Client: The target is protein PRY1-like isoform X2, from Macrosiphini: MALNDLSQNWANELAKRDVASHRPNNAYGENIYTIKSTEQVTELGIKAVNSWYNEIKYFDFQGSNDDMAASTKAFHFTQVIWKDSSELGVGASKSSKSGKLYVVCNYDPHGNIRSQFKDQVLQPSAGVP

The starting antibody Fv is: VH: EVQLLESGGGLVQPGGSLRLSCAASGFTFSIWAMSWVRQAPGKGLEWVSAIEHKRGKTYYADSVKGRFTISRDNSKNTLYLQMNSLRDEDTAVYYCAKINFSGYSILLGDWGQGTLVTVSS VL: DIQMTQSPSSLSASVGDRVTITCQASQDIYYGLNWYQQRPGKAPKLLIFEYDKLETGVPSRFSGSGSGTDFTFTISSLQPEDIATYYCQQGADYKMTFGQGTKLEIK

The two are predicted to dock like this:
Amino acid sequence: MALNDLSQNWANELAKRDVASHRPNNAYGENIYTIKSTEQVTELGIKAVNSWYNEIKYFDFQGSNDDMAASTKAFHFTQVIWKDSSELGVGASKSSKSGKLYVVCNYDPHGNIRSQFKDQVLQPSAGVP
Amino acid sequence: EVQLLESGGGLVQPGGSLRLSCAASGFTFSIWAMSWVRQAPGKGLEWVSAIEHKRGKTYYADSVKGRFTISRDNSKNTLYLQMNSLRDEDTAVYYCAKINFSGYSILLGDWGQGTLVTVSS
Amino acid sequence: DIQMTQSPSSLSASVGDRVTITCQASQDIYYGLNWYQQRPGKAPKLLIFEYDKLETGVPSRFSGSGSGTDFTFTISSLQPEDIATYYCQQGADYKMTFGQGTKLEIK
Repeated sequence: MALNDLSQNWANELAKRDVASHRPNNAYGENIYTIKSTEQVTELGIKAVNSWYNEIKYFDFQGSNDDMAASTKAFHFTQVIWKDSSELGVGASKSSKSGKLYVVCNYDPHGNIRSQFKDQVLQPSAGVP
Repeated sequence: EVQLLESGGGLVQPGGSLRLSCAASGFTFSIWAMSWVRQAPGKGLEWVSAIEHKRGKTYYADSVKGRFTISRDNSKNTLYLQMNSLRDEDTAVYYCAKINFSGYSILLGDWGQGTLVTVSS
Repeated sequence: DIQMTQSPSSLSASVGDRVTITCQASQDIYYGLNWYQQRPGKAPKLLIFEYDKLETGVPSRFSGSGSGTDFTFTISSLQPEDIATYYCQQGADYKMTFGQGTKLEIK
């Protein structure tokens, strides 16, 4: 199943359930964004990415791998920038019940591996290493 | 239905070598990370090794690093564990397992029935 | 490495009893705790993932709870078929660790 199809199928299921929850039994990393809005699907993608990236404020680039792994509030951000996650799938769906929109992204390979944060989550500026 | 069938276990002398195989069916093997877990007789579970589906990254318990090699052949839907320089403490039932992710948790969703490796003089 | 301390090592209880098993991680593993059942002579079977979510087909008498480093596995009303060894497992990394196991017997 292509990553887009996988992501779209889960977004449809979340919209049907009207609750944000991760796909169980997943081969991939996963970020979920929800919003109640009349906006277009393309604008949702930008909002989702901005929301996930803004979690950078919770992430300490000077921490140990264990410190970084404990910063779970930043895990959407760390998955977005995970160096080795080279493939992405995207899906979106709207709940007929609440009008909420659900955006699901799946990442291959899965990020947020406890021992790998320092190697995979690099500072966003072009600073000297 | 996910099926994992281990084979290649048996009796081997210390210092010897053995290769385990795990035949997988019922899922798209090539997209899932896989693991070996062992259990010495009367003892608990011990993680041994894992291999990612992409880029071939491998991971080993300290107790086996340098002696064991995990590999996979996606065209044959088969996971392997090459075990060299075997020791008495490697005696165990070896399980093949499929690695699942749920959110940020790494877990073993499907297991084979295991194959017994006995290292004895 | 993250150590997983599971207690008790064995437990004997009567049918209908509430059974509680605990698991403590040496470091914060947040959501990454899973529980497995292993019947005698069988492979382990996943029961609970992400500390409190039941795998498909698992009876509702099984539950999990906890936070950070301290996690609890509960059988609300013990049944004869629940005779098994139970293991917790941290899943924060590919380098997984298991608790020592809890052997559960029926009186």

Consultant: Every structure and every change in binding discussed here is computed rather than measured.

Client: With each chain numbered sequentially, the first round combines VH K54→N, VH F101→S and VL Y30→I. What happens?

Consultant: It is a poorer predicted binder. VH N54 lacks the lysine's salt bridge to target E87. VH S101 adds backbone hydrogen bonds but gives up the ring's packing against target N26, A27 and H110, while VL I30 keeps target T72 and adds A70. No single replacement can be blamed, and the start remains the working design.

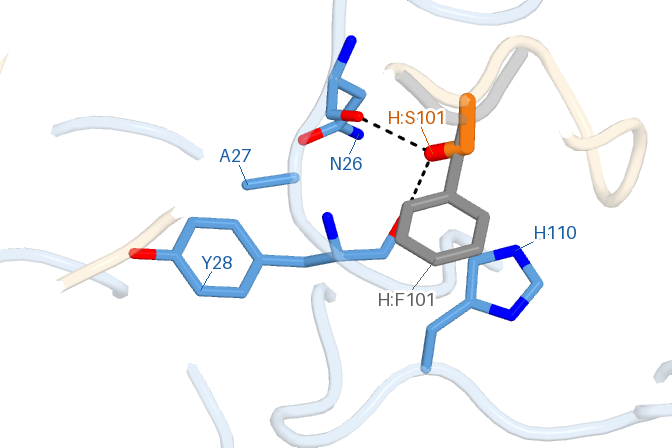
VH F101→S beside target N26, A27, Y28 and H110, with the old side chain gray, the new one orange and the target blue. Throughout, dashed lines are the polar contacts of just the one model drawn; the discussion ignores those that don't recur across predictions.

Client: What about VH Y104→M, in CDR-H3?

Consultant: Predicted binding is essentially unchanged, so tyrosine stays. Methionine lies against the same target residues, F75 and N112, suggesting that this packing does not require an aromatic ring.

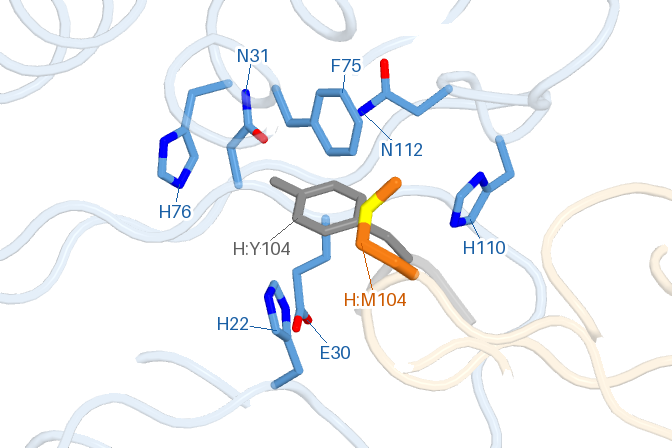
VH Y104→M among target residues including F75, H110 and N112.

Client: And VH I31→K, W32→F and H53→R together?

Consultant: That is a predicted loss, and the set is dropped. VH R53 turns a hydrogen bond with target D108 into a salt bridge. However, VH K31 only grazes target A27 and Y28, where isoleucine rests, and VH F32 loses tryptophan's contact with target N25 and N26. The looser CDR-H1 fit may outweigh the charge pairing.

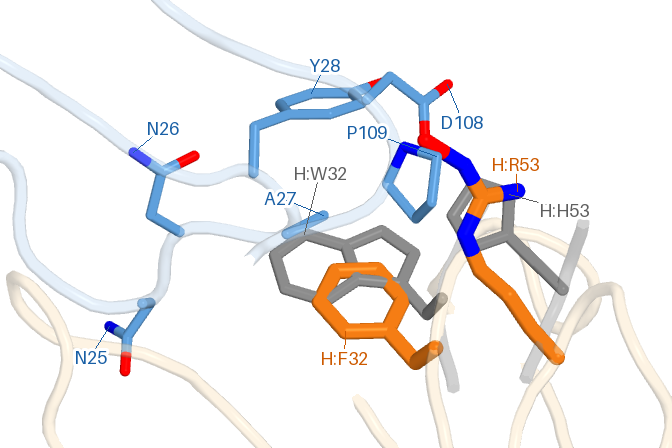
VH W32→F and H53→R near target N25 to Y28, D108 and P109.

Client: How does VL D93→M fare in CDR-L3?

Consultant: It is far less likely to bind, by the model, so aspartate stays. The aspartate hydrogen-bonds to the side chain and backbone of target S115. Methionine still leans on target R114, but lacks the oxygens for those bonds, which probably explains the loss.

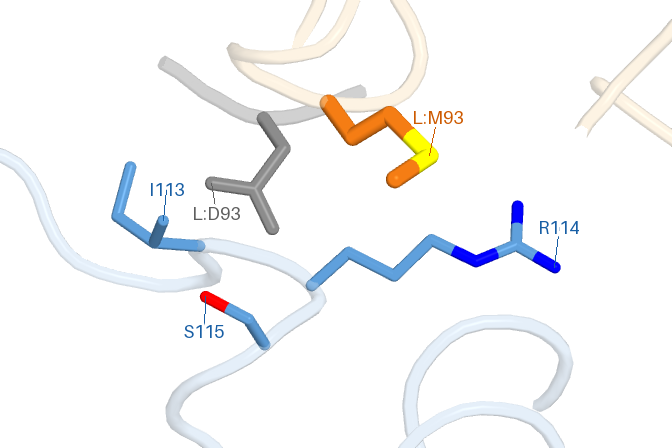
VL D93→M beside target I113, R114 and S115.

Client: What does VH F101→L do?

Consultant: It gives a predicted gain and enters the working design. Leucine preserves the backbone hydrogen bond with target N26 and packs against Y28 in place of A27. Nearby, VH Y104 leaves target F75 for G29 and E30 and hydrogen-bonds to Q79. The smaller side chain may let CDR-H3 settle differently.

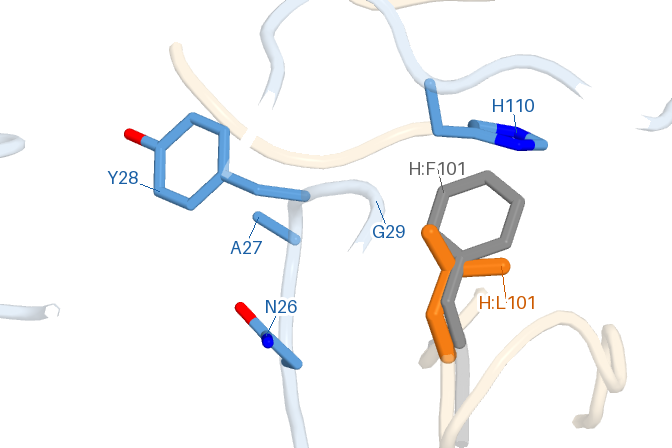
VH F101→L beside target N26 to G29 and H110.

Client: What about VL D93→L?

Consultant: The predicted loss is large, and it is not kept. Like methionine, leucine touches target R114 but forfeits the hydrogen bonds to S115. VL A92 also loses its backbone bond to target R114. This loop seems to need a polar partner.

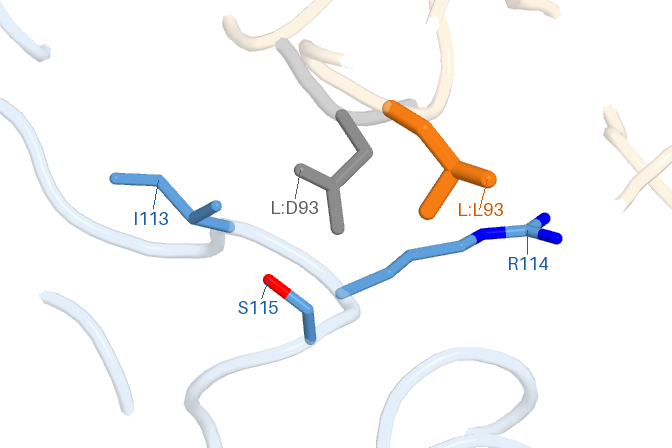
VL D93→L beside target I113, R114 and S115.

Client: And VH G103→E?

Consultant: It is a much poorer predicted binder, so glycine stays. Glutamate packs against and hydrogen-bonds to target H22, which glycine hardly reaches, but VH Y104 loses its hold on target G29 and E30. Making room for a side chain may displace the loop.

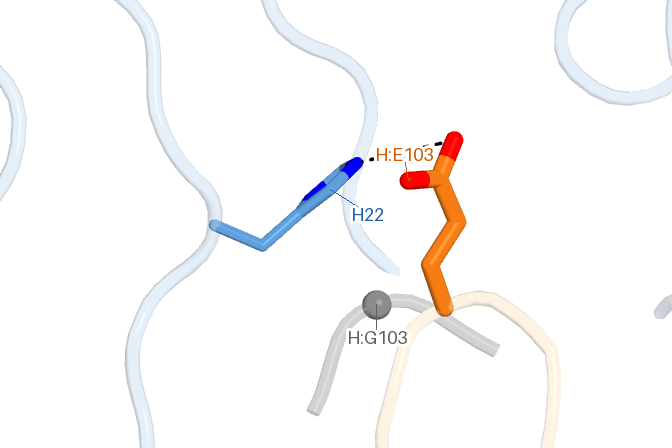
VH G103→E beside target H22.

Client: This round combines VH W32→Y, VH S102→Y and VL E55→Q. How does it go?

Consultant: The result is more likely to bind, by the model, and all three carry forward. VH Y32 trades some packing for a hydrogen bond to the backbone of target N25. VH Y102 spans a gap that serine leaves, resting on target H22 and bonding to its backbone. VL position 55 has no lasting target contact either way. The tyrosines are plausible contributors, but neither is tested alone.

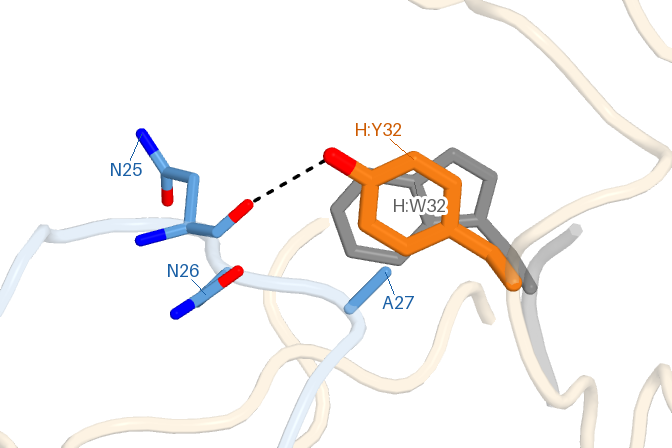
VH W32→Y beside target N25, N26 and A27.

Client: What comes of VH A33→D, in CDR-H1?

Consultant: The prediction stays about level, and the working design keeps alanine. Aspartate brushes target H110, which alanine does not steadily reach, but forms no firm interaction.

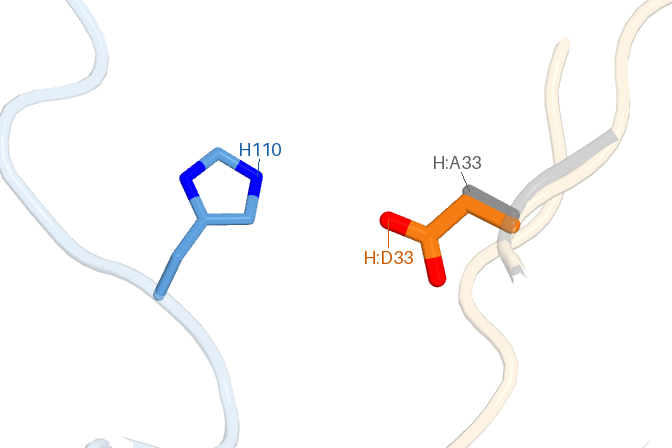
VH A33→D near target H110.

Client: And VL D52→S, in CDR-L2?

Consultant: It is about as likely to bind, by the model, and is not adopted. Neither residue has a steady target contact, so removing the charge apparently matters little.

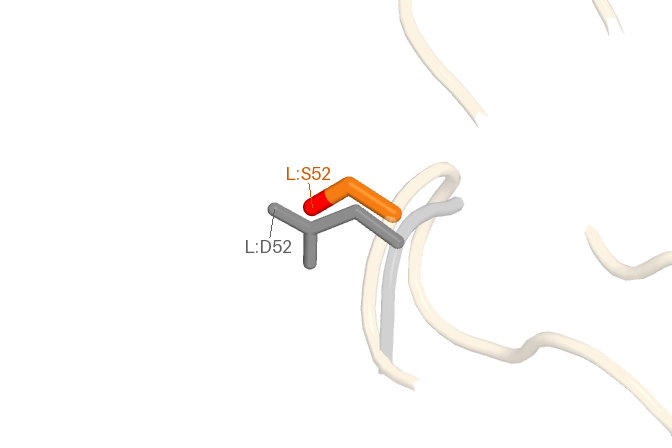
VL D52→S, with no target residue close enough to draw.

Client: What about VH N100→P?

Consultant: There is no clear predicted gain or loss, so asparagine stays. Proline still sits against target N25 but loses the hydrogen bond to it, suggesting that bond is dispensable.

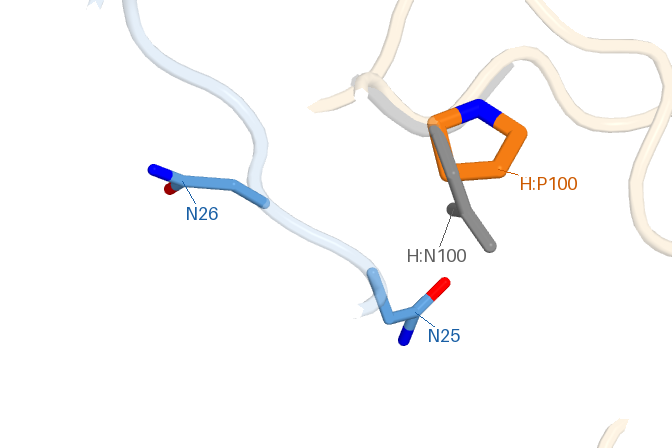
VH N100→P beside target N25 and N26.

Client: What if VH L101→F restores the original residue?

Consultant: That makes a poorer predicted binder, and leucine remains. Phenylalanine loses target Y28, and VH Y104 shifts from target G29 and E30 back toward F75. This mirrors the earlier round, supporting the idea that VH position 101 influences how the loop sits.

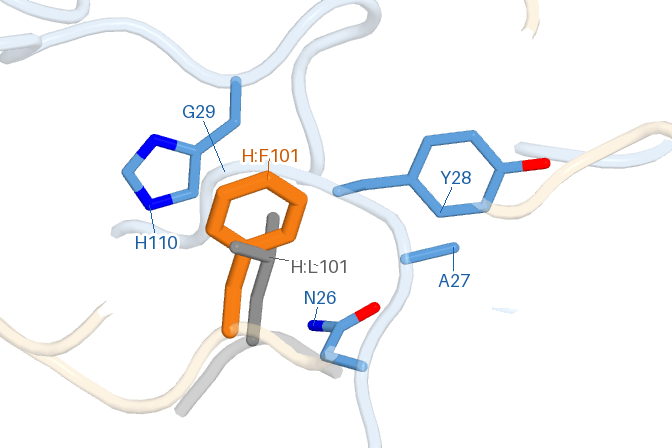
VH L101→F beside target N26 to G29 and H110.

Client: How about VH L101→I, Y104→H and I106→Y, with VL Y94→I?

Consultant: Together they bring a large predicted loss, and none is kept. VH I101 and H104 retain much of the old packing, and VH Y106 adds hydrogen bonds to target H110 and G111. But VL I94 scarcely reaches target H110 and I113, which tyrosine covers, and the bonds from VL A92 to target R114 and VL D93 to target S115 disappear. Disturbing CDR-L3 may cost more than the new bonds repay.

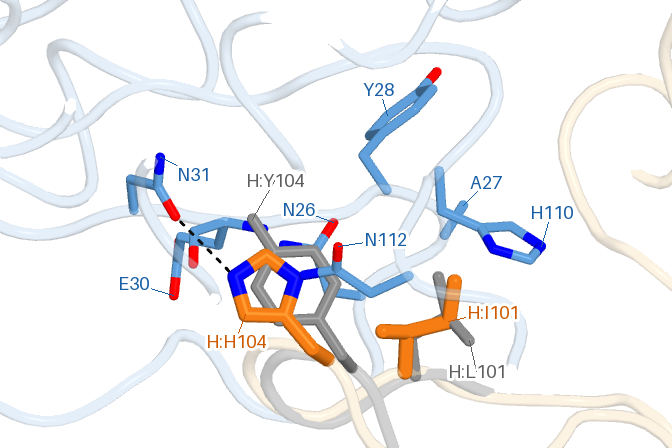
VH Y104→H and L101→I near target residues including Y28, E30, N31, H110 and N112.

Client: And VH A33→D and I106→M, with VL G32→Y and K53→R?

Consultant: This is a better predicted binder and becomes the working design. The contacts do not explain why. VH D33 and VL Y32 newly skim target H110 and F75 respectively, VH M106 touches target H110 less than isoleucine does, and VL position 53 still makes no steady contact. VH A33→D is neutral alone, so the others or the combination presumably matter.

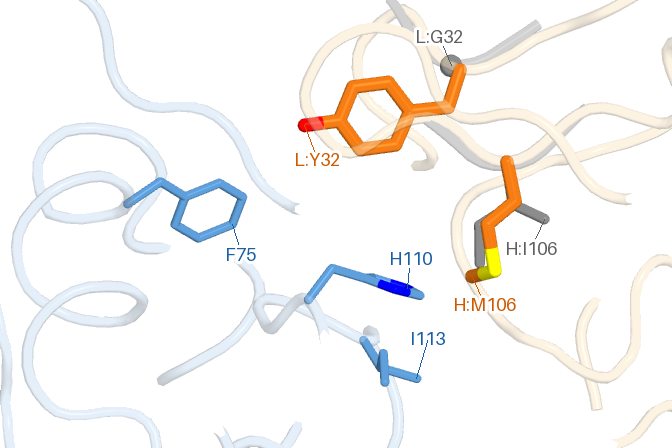
VH I106→M and VL G32→Y near target F75, H110 and I113.

Client: What does VH Y104→W do?

Consultant: Predicted binding holds roughly steady, so tyrosine stays. Tryptophan keeps the hydrogen bond to target N31 and gains F75 and H76, but gives up E30, apparently an even trade.

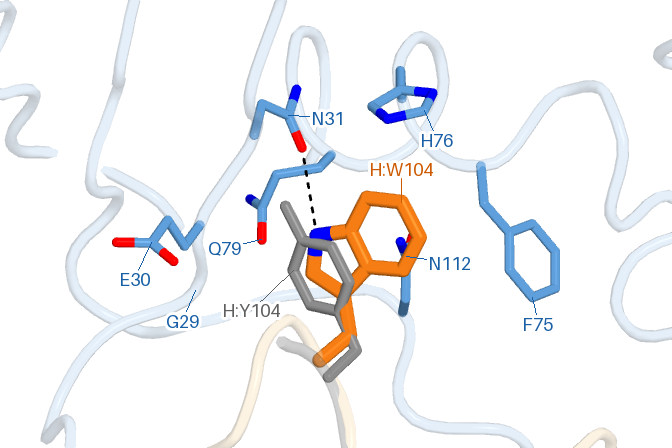
VH Y104→W among target G29, E30, N31, F75, H76, Q79 and N112.

Client: And VH K54→A, L101→Y and Y102→S, with VL Y94→L?

Consultant: That version is far less likely to bind, by the model, and is set aside. VH A54 loses the salt bridge to target E87, VH Y101 loses target Y28, VH S102 loses the bond to target H22, and VL L94 loses target H110. Their individual costs cannot be separated.

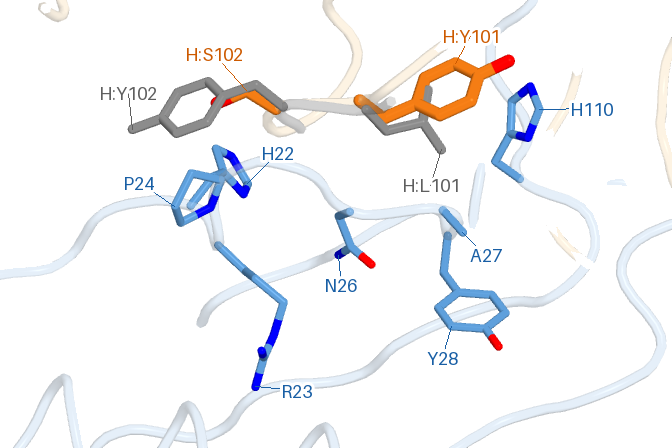
VH L101→Y and Y102→S near target H22 to P24, N26 to Y28 and H110.

Client: Which design comes out best overall?

Consultant: The working design carrying VH W32→Y, A33→D, F101→L, S102→Y and I106→M, with VL G32→Y, K53→R and E55→Q. It is a far better predicted binder than the start, and its interface is modelled with confidence: VH: EVQLLESGGGLVQPGGSLRLSCAASGFTFSIYDMSWVRQAPGKGLEWVSAIEHKRGKTYYADSVKGRFTISRDNSKNTLYLQMNSLRDEDTAVYYCAKINLYGYSMLLGDWGQGTLVTVSS VL: DIQMTQSPSSLSASVGDRVTITCQASQDIYYYLNWYQQRPGKAPKLLIFEYDRLQTGVPSRFSGSGSGTDFTFTISSLQPEDIATYYCQQGADYKMTFGQGTKLEIK

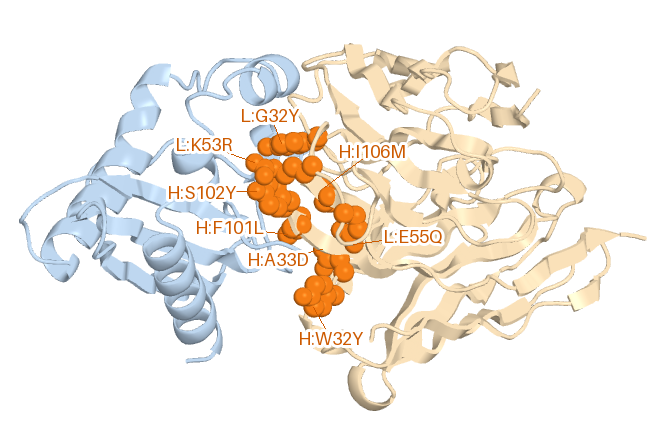
The whole final complex, with the target pale blue, the binder pale orange and side chains that differ from the start as orange spheres.

Client: So what does this target want from a binder?

Consultant: From single replacements, the predictions favor aspartate at VL 93 to hydrogen-bond with target S115, leucine over phenylalanine at VH 101 against target N26 to Y28 and H110, and glycine at VH 103. VH 104 is more tolerant, with methionine and tryptophan each matching tyrosine where tried.

With less certainty, since the evidence comes from combined replacements, they favor isoleucine at VH 31 against target A27 and Y28, tyrosines at VH 32 and 102 to reach the target backbone at N25 and H22, lysine at VH 54 opposite target E87, and tyrosine at VL 94 over target H110 and I113.

They disfavor hydrophobic residues at VL 93, glutamate at VH 103, and new contacts that come at the expense of how CDR-H3 and CDR-L3 already sit.